# A nanobody against the helix and sheet of an OmpA-like domain

The surface covered by this nanobody spanned one face of a helix, the neighboring β-strands, the N-terminus and a nearby loop of its target, an OmpA-like domain-containing protein from Alphaproteobacteria. All structures and binding outcomes here were computed, and none was tested by experiment.

Target sequence: MYFGFDKYNLTPEAQSVIDQIVAETNNALSVVGHTDTSGSNAYNQALGQRRADAVSNALTAQGKELCSAMSKGETDLAVATGDGVREPLNRRAVVAGC

Starting nanobody: QVQLVESGGGSVQAGGSLRLSCVASGDTFRIRVFGWFRQAPGKEREGVAALSTRRGSTYYADSVKGRFTVSLDNAKNTVYLQMNSLKPEDTALYYCAASQFLLSGPLYYYFYHYWGQGTQVTVSA

Co-folded model of the target and the binder:
Amino acid sequence: MYFGFDKYNLTPEAQSVIDQIVAETNNALSVVGHTDTSGSNAYNQALGQRRADAVSNALTAQGKELCSAMSKGETDLAVATGDGVREPLNRRAVVAGC
Amino acid sequence: QVQLVESGGGSVQAGGSLRLSCVASGDTFRIRVFGWFRQAPGKEREGVAALSTRRGSTYYADSVKGRFTVSLDNAKNTVYLQMNSLKPEDTALYYCAASQFLLSGPLYYYFYHYWGQGTQVTVSA
Repeated sequence: MYFGFDKYNLTPEAQSVIDQIVAETNNALSVVGHTDTSGSNAYNQALGQRRADAVSNALTAQGKELCSAMSKGETDLAVATGDGVREPLNRRAVVAGC
Repeated sequence: QVQLVESGGGSVQAGGSLRLSCVASGDTFRIRVFGWFRQAPGKEREGVAALSTRRGSTYYADSVKGRFTVSLDNAKNTVYLQMNSLKPEDTALYYCAASQFLLSGPLYYYFYHYWGQGTQVTVSA
């Protein structure tokens, strides 16, 4: 699921993804938060964690069990970019079975 | 952790064919849907074809129906896009995508979690 620039709030689209994941699986889940390359590594590590926390809190509110909720900041891009690049597809939280 | 690597892009004359490949690695047994997307400069990424891994159901954009075929080789963890009767408007960067969840819009990019780097397809008139 994806986020606005410098945002960690869940959009209606993100909430729809969470609701569908909750209905689709009984597995415990992990969450990894990510950022694009705009901003410092330290700032983006914290922003990625806020994204992971927002998603994990929504999952647990619907009764899901979590293995982990962590951040990789800007160190694991979905779309390769240079440093300092805004990229919507890199502003994400990834949910996976564990 | 799923990694996707596309190959098979290139230049071709209108009416020609190309086959794209996408090799998946990592936690591939959890993947429930593969998708092919494309993006032309200045445009949004659009869904082209998708394949459900459980039932083998396939989905196609209207603009490519009858010309493109998506398939999966489970033994090689490789998804293919056979593109026939190519047109100049098919020119784009083509991406493989995957999700661990089959959601209600298999051609909607927002429902995909893992992305490849893309492979360029150029179709000359």

Residues are numbered sequentially along each chain, without an antibody numbering scheme. Most starting contacts came from the binder's CDR3, with others from CDR1 and the framework. Each variant was made from and compared with the parent sequence, meaning the best design at that point.

## The target's N-terminus and the start of the helix

Y110R replaced binder Tyr110, which lay against target Met1, Tyr2, Glu13, Ala14 and Val17 and hydrogen-bonded to Thr11 and the backbones of Tyr2 and Ala14. Predicted binding was sharply reduced, and no reliable pose emerged. A flexible, charged side chain was probably a poor substitute for a ring in this partly nonpolar niche.

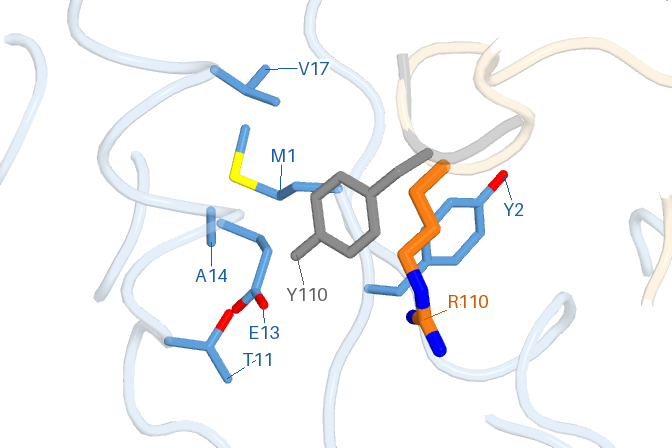
Y110R overlaid on the parent pose, with the old side chain in gray, the new in orange and target residues, including Tyr2, Glu13 and Val17, in blue. Each close-up shows one of several predicted models, with close polar atoms joined by dashes; only those that persist from model to model count as bonds in the text.

Y110T put a small, uncharged residue in the same niche. It ranked far lower and could not be placed with confidence. Threonine kept a hydroxyl but presumably lacked the reach and packing surface of tyrosine.

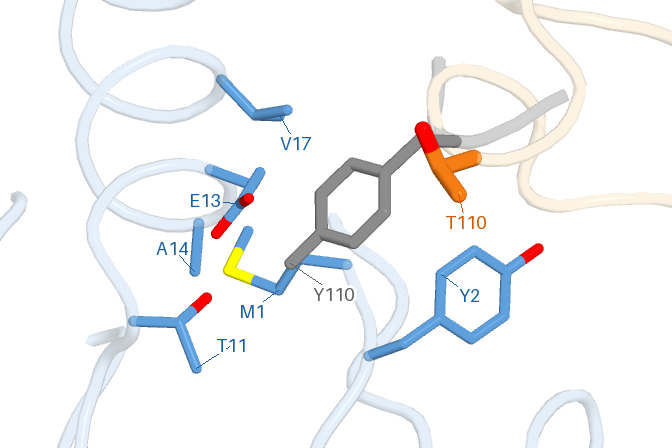
Y110T overlaid on the parent pose near target Tyr2, Thr11 and Ala14.

## Between the helix and the sheet

R30W and F111L changed CDR1 Arg30, which touched target Gly97, and CDR3 Phe111, which rested on target Val17. The calculation disfavored the pair. The binding mode became uncertain, and this variant alone could not show which mutation was responsible.

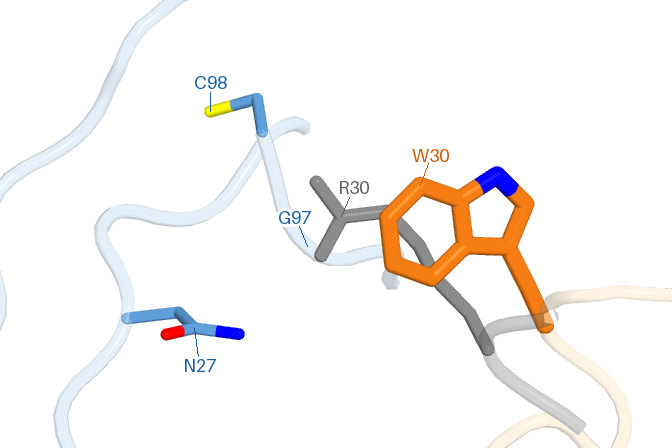
R30W beside target Asn27, Gly97 and Cys98.

F101L came with Y108L. Binder Phe101 had contacted target Ile21, Glu24, Thr25 and Val95, while Tyr108 only grazed Glu13. Predicted binding improved, and both mutations entered the parent sequence. Leu101 sat against target Ile21, Val95 and Ala96, and Leu108 made no lasting contact. Binder Leu103 gained packing on Ile21 and Ser104 gained hydrogen bonds to Glu24, although the Arg30 and Gln100 contacts with target Gly97 and the Tyr109 contact with target Leu89 were lost. The smaller residue at 101 may have let the loop settle against the helix, but neither mutation was tested alone.

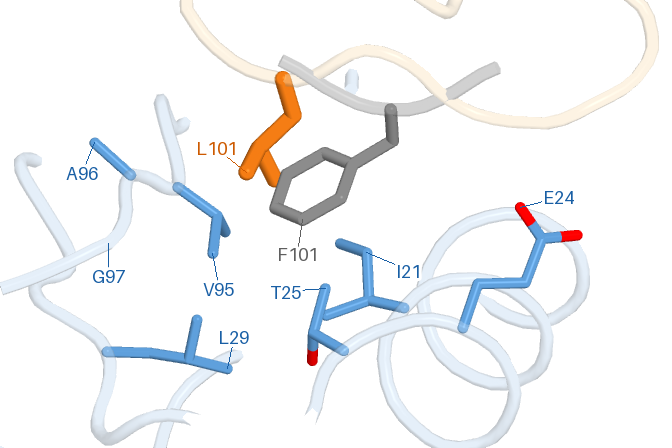
F101L among target Ile21, Glu24, Thr25, Val95 and Ala96.

L103A shortened binder Leu103, which now lay across target Gln20, Ile21 and Glu24. The variant ranked far lower, with no dependable pose. A methyl group probably could not cover the stretch of helix that leucine had buried.

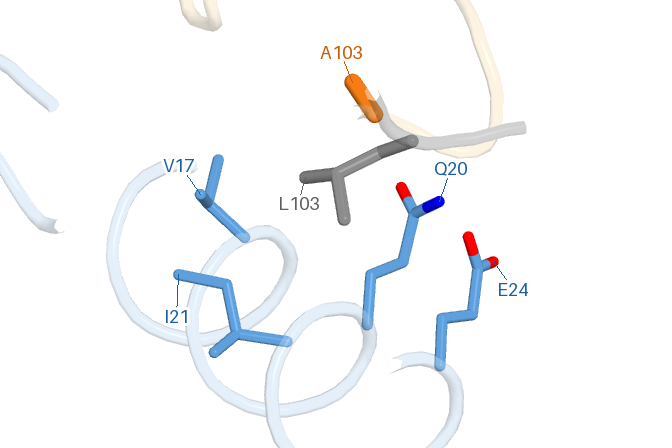
L103A overlaid on the parent pose near target Gln20, Ile21 and Glu24.

L101R and S104K replaced the binder leucine on target Ile21, Val95 and Ala96 and the serine bonded to target Gln20 and Glu24. Predicted binding fell steeply, and the complex was not confidently modelled. Burying arginine among nonpolar residues was a plausible cost, though the lysine may also have contributed.

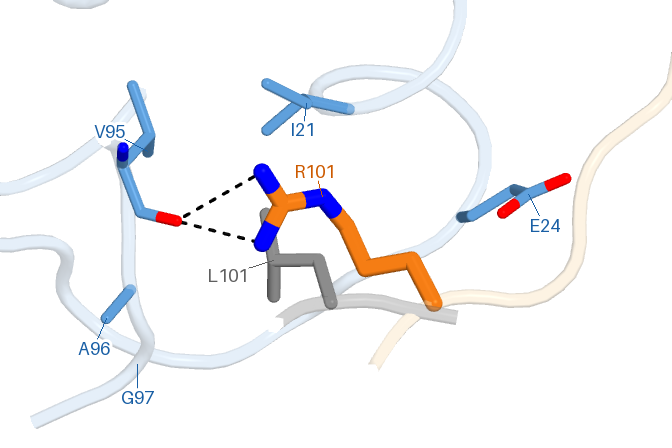
L101R beside target Ile21, Glu24, Val95 and Ala96.

## Around target Tyr2 and along the CDR3 contact surface

Y109W enlarged binder Tyr109, which leaned on target Tyr2. Predicted binding was essentially unchanged, so the parent sequence was kept. Tryptophan also leaned on Tyr2, suggesting that either ring served, while a hydrogen bond from framework Gln117 to the target Ala80 backbone disappeared.

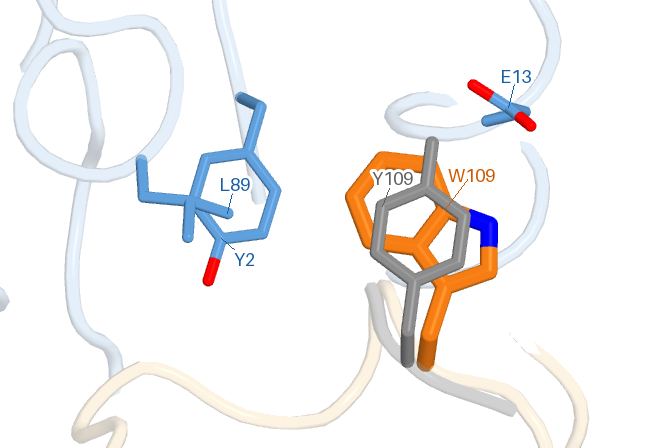
Y109W near target Tyr2, Glu13 and Leu89.

S104N was paired with H113V. Binder Ser104 had bonded to target Gln20 and Glu24, and His113 had covered target Val94 while making a backbone hydrogen bond to Arg92. The pair was strongly disfavored. Asn104 kept only a backbone bond to Gln20, and Val113 touched Val94 but lost the Arg92 bond. Binder Gln100 and Leu101 also lost their packing on the target strand, so the loop may have lifted away from the sheet.

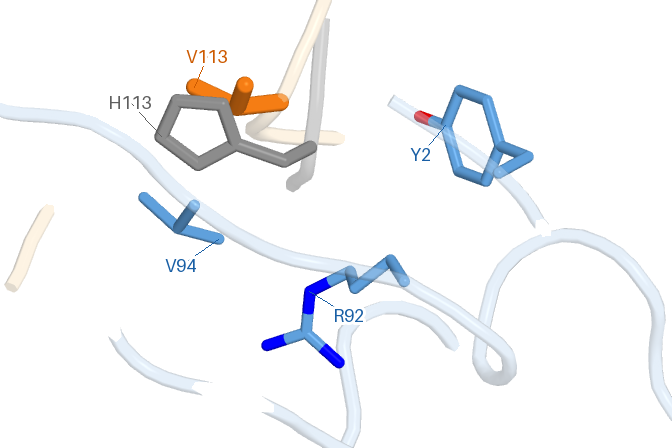
H113V near target Tyr2, Arg92 and Val94.

L103S and Y112H altered the binder leucine on the helix and Tyr112, whose contact was a backbone hydrogen bond to target Tyr2. This variant ranked far below the parent sequence and had no convincing pose. As with alanine, lost nonpolar bulk at 103 could have been enough, leaving the effect of histidine unknown.

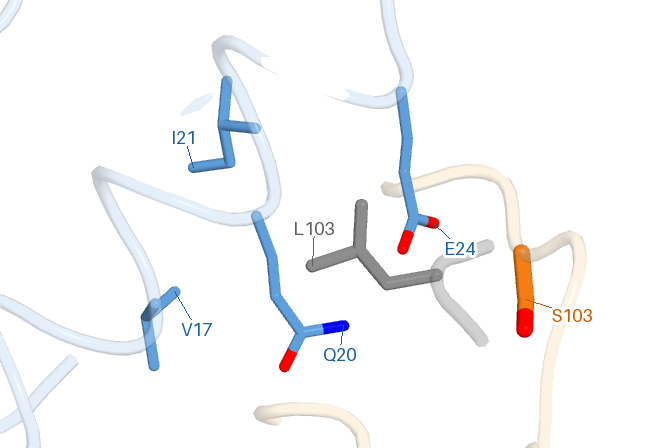
L103S overlaid on the parent pose near target Val17, Gln20, Ile21 and Glu24.

Y110R returned alongside Y112F. In this parent, binder Tyr110 contacted target Tyr2, Glu13 and Val17, and Tyr112 held its backbone bond to Tyr2. Predicted binding was greatly reduced, with no trustworthy placement. Arginine at 110 had already done this alone, so the result said little about the Tyr112 hydroxyl.

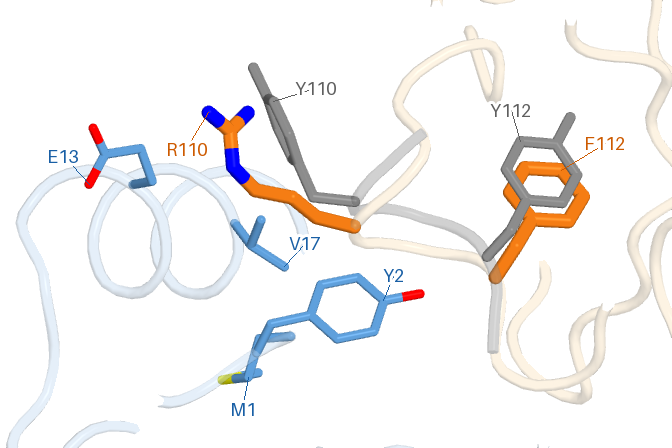
Y110R and Y112F near target Met1, Tyr2, Glu13 and Val17.

L101D and F111L changed binder Leu101, on target Ile21, Val95 and Ala96, and Phe111, on Val17 and Gln20. The calculation heavily disfavored them and settled on no clear pose. A carboxylate is costly to strip of water, which made aspartate in the nonpolar patch the likelier cause.

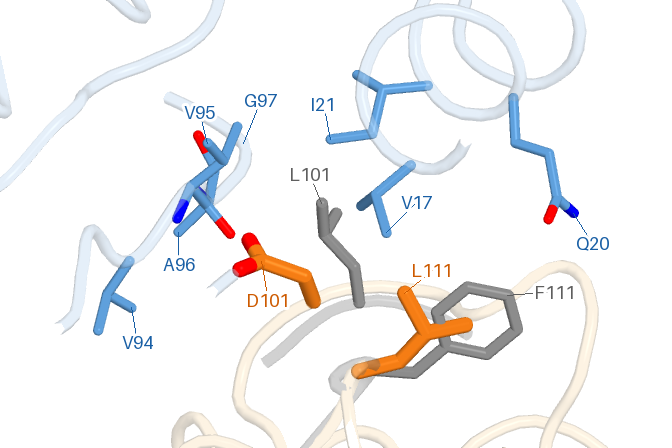
L101D and F111L overlaid on the parent pose near target Val17, Gln20, Ile21 and Val95.

## The Asp76 loop, the sheet and the helix face

Y109G and Y114R removed two binder rings, the first resting on target Tyr2 and the second just brushing Asp76, Ala78 and Arg92. The variant ranked lower. Arg114 formed a salt bridge with Asp76 and a hydrogen bond to the Leu77 backbone but sat near the target's positive Arg92, while Gly109 hardly reached Tyr2. Repulsion, lost packing or a floppier loop may have outweighed the new bonds.

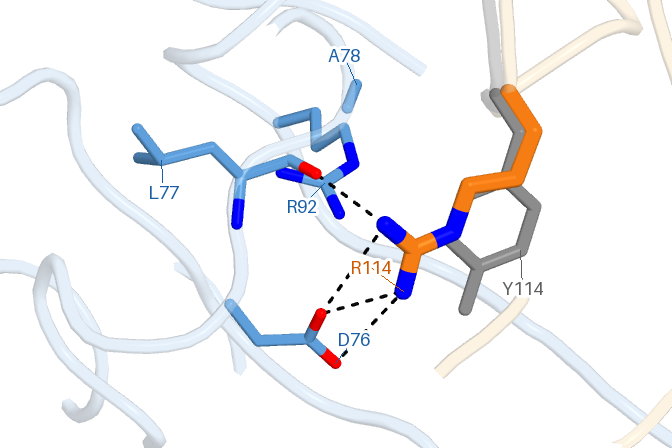
Y114R among target Asp76, Leu77, Ala78 and Arg92.

L103N and Y112I replaced the binder leucine on target Gln20, Ile21 and Glu24 and the tyrosine bonded to Tyr2. Predicted binding dropped sharply, and the pose was unresolved. Asparagine is close to leucine in size, so its polarity may have mattered, although isoleucine at 112 could also have disturbed the loop.

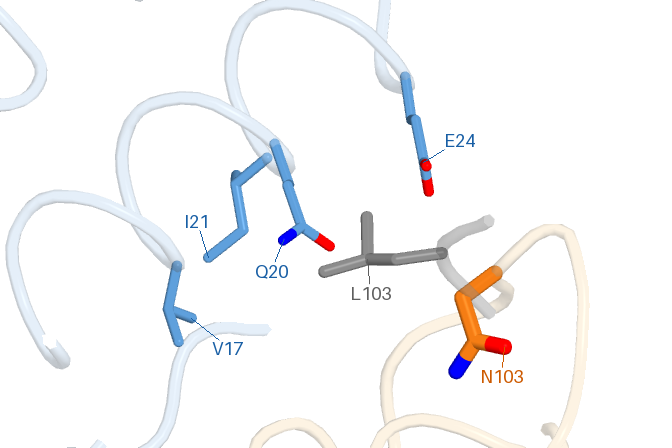
L103N beside target Val17, Gln20, Ile21 and Glu24.

H113F changed only the binder histidine that lay on target Val94 and made a backbone bond to Arg92. It ranked far lower. Phenylalanine retained both interactions, so the contacts did not explain the loss.

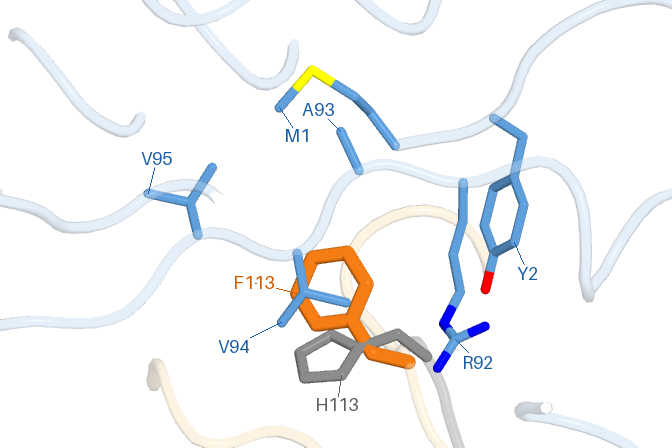
H113F near target Met1, Tyr2, Arg92 and Val94.

F111L was then made alone, trimming the binder ring that touched target Val17 and Gln20. Predicted binding stayed about level, and the mutation was not kept. Leucine still reached Val17, though the bond from binder Gln117 to target Ala80 was lost. The ring therefore seemed dispensable, which pointed to L101D in the earlier pair and, less firmly because the parent differed, to R30W.

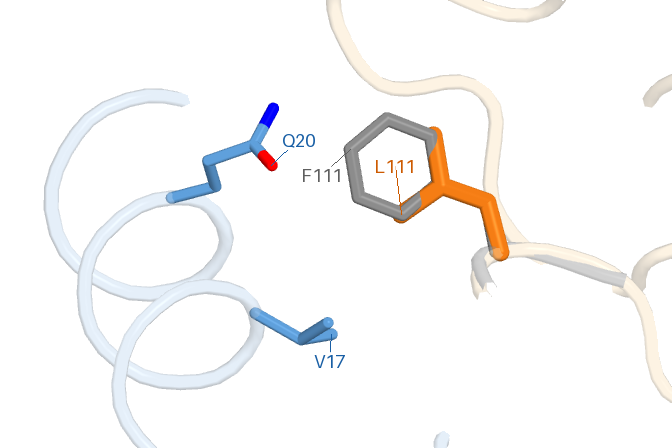
F111L beside target Val17 and Gln20.

Q100L replaced binder Gln100, which rested on target Ala96. The calculation favored it, and it became the parent sequence. Leu100 contacted both Val94 and Ala96, probably giving this nonpolar face of the strand a better partner than an amide.

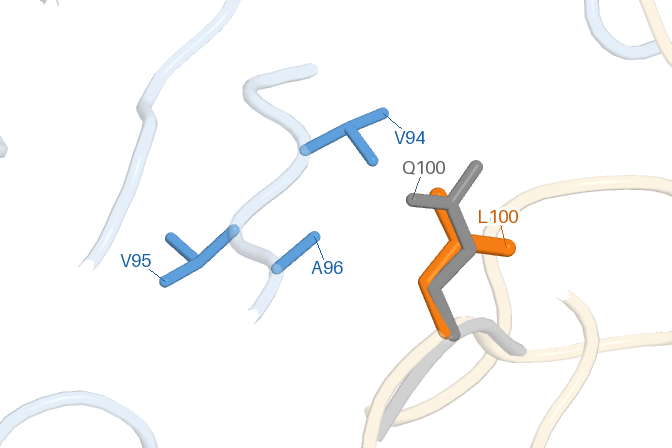
Q100L beside target Val94, Val95 and Ala96.

S104H and F111Q changed binder Ser104, with its backbone and side-chain bonds to target Gln20 and Glu24, and Phe111, on Val17 and Gln20. The variant ranked higher, and both mutations were carried forward. His104 preserved the backbone bonds, and Gln111 hydrogen-bonded to Gln20 in place of the ring's packing. A polar partner may have suited this edge of the helix, but the two contributions could not be separated.

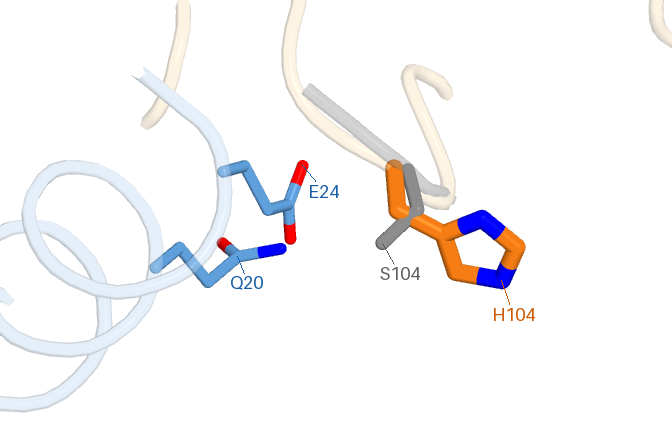
S104H beside target Gln20 and Glu24.

R30P was combined with Y112L. Binder Arg30 by now only skimmed target Ser30 and Ala96, and Tyr112 still made its backbone bond to target Tyr2. Predicted binding was much reduced, and no pose was well supported. Proline might have distorted CDR1, or the ring at 112 might have helped hold CDR3 in shape.

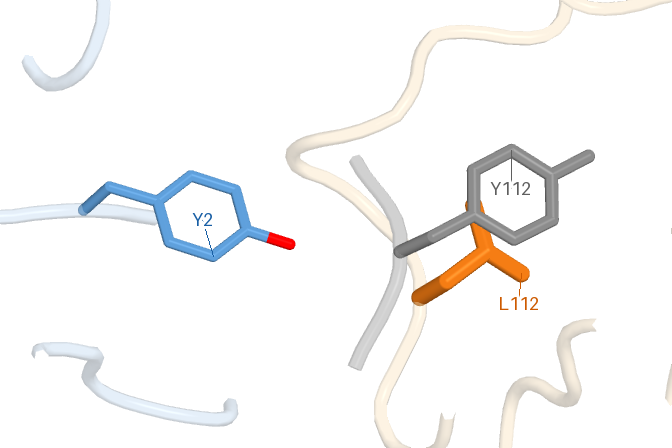
Y112L beside target Tyr2.

L103I and H113Y altered the binder leucine on target Gln20, Ile21 and Glu24 and the histidine at target Arg92 and Val94. They were strongly disfavored, leaving the binding mode undefined. Tyrosine resembled the phenylalanine already disfavored at 113, and β-branched isoleucine may also have fitted the helix poorly.

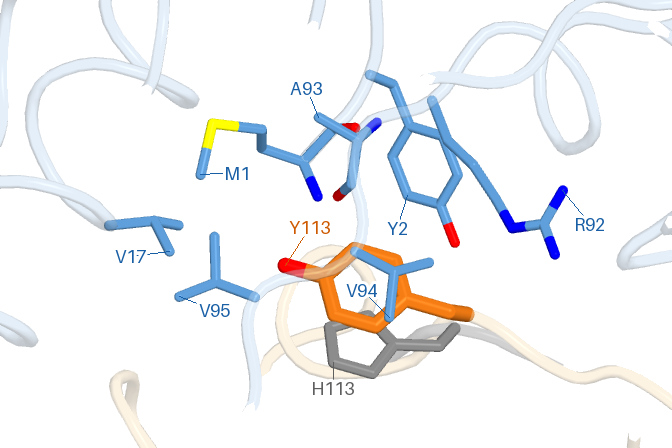
H113Y overlaid on the parent pose near target Met1, Tyr2, Arg92 and Val94.

## The interface as a whole

The best design carried Q100L, F101L, S104H, Y108L and F111Q. It ranked far above the starting nanobody, and its interface was predicted with confidence.

Final nanobody: QVQLVESGGGSVQAGGSLRLSCVASGDTFRIRVFGWFRQAPGKEREGVAALSTRRGSTYYADSVKGRFTVSLDNAKNTVYLQMNSLKPEDTALYYCAASLLLLHGPLLYYQYHYWGQGTQVTVSA

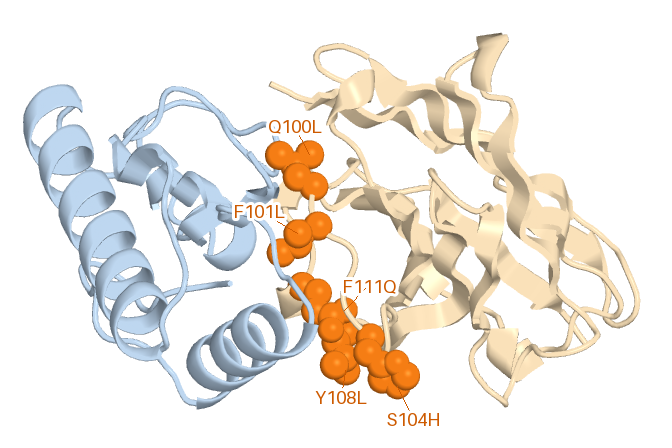
The final complex, with the target in pale blue, the binder in pale orange and side chains that differ from the start as orange spheres.

The predictions favored a CDR3 that laid leucines across the target's helix and sheet: Leu100 on Val94 and Ala96, Leu101 among Ile21, Thr25 and Val95, and Leu103 on Gln20, Ile21 and Glu24. They also favored keeping binder Tyr110 against target Tyr2, Glu13 and Val17, and His113 on target Val94. Single mutations gave direct evidence for positions 100, 103, 110 and 113.

Around that core, the favored design used hydrogen bonds, from the backbone at binder 104 to target Gln20 and Glu24, from Gln111 to Gln20, and from the backbones at 112 and 113 to Tyr2 and Arg92. Binder Tyr114 and framework Gln1, Trp115 and Gln117 held the target loop from Thr75 to Ala80. Position 109 accepted either tyrosine or tryptophan, and 111 did not need a ring.

The calculations argued against shrinking Leu103, replacing Tyr110 with a small or charged residue, and putting a larger aromatic ring at 113. On the weaker evidence of paired mutations, they also favored avoiding charge at 101, avoiding polar residues at 103 and leaving Tyr112 in place.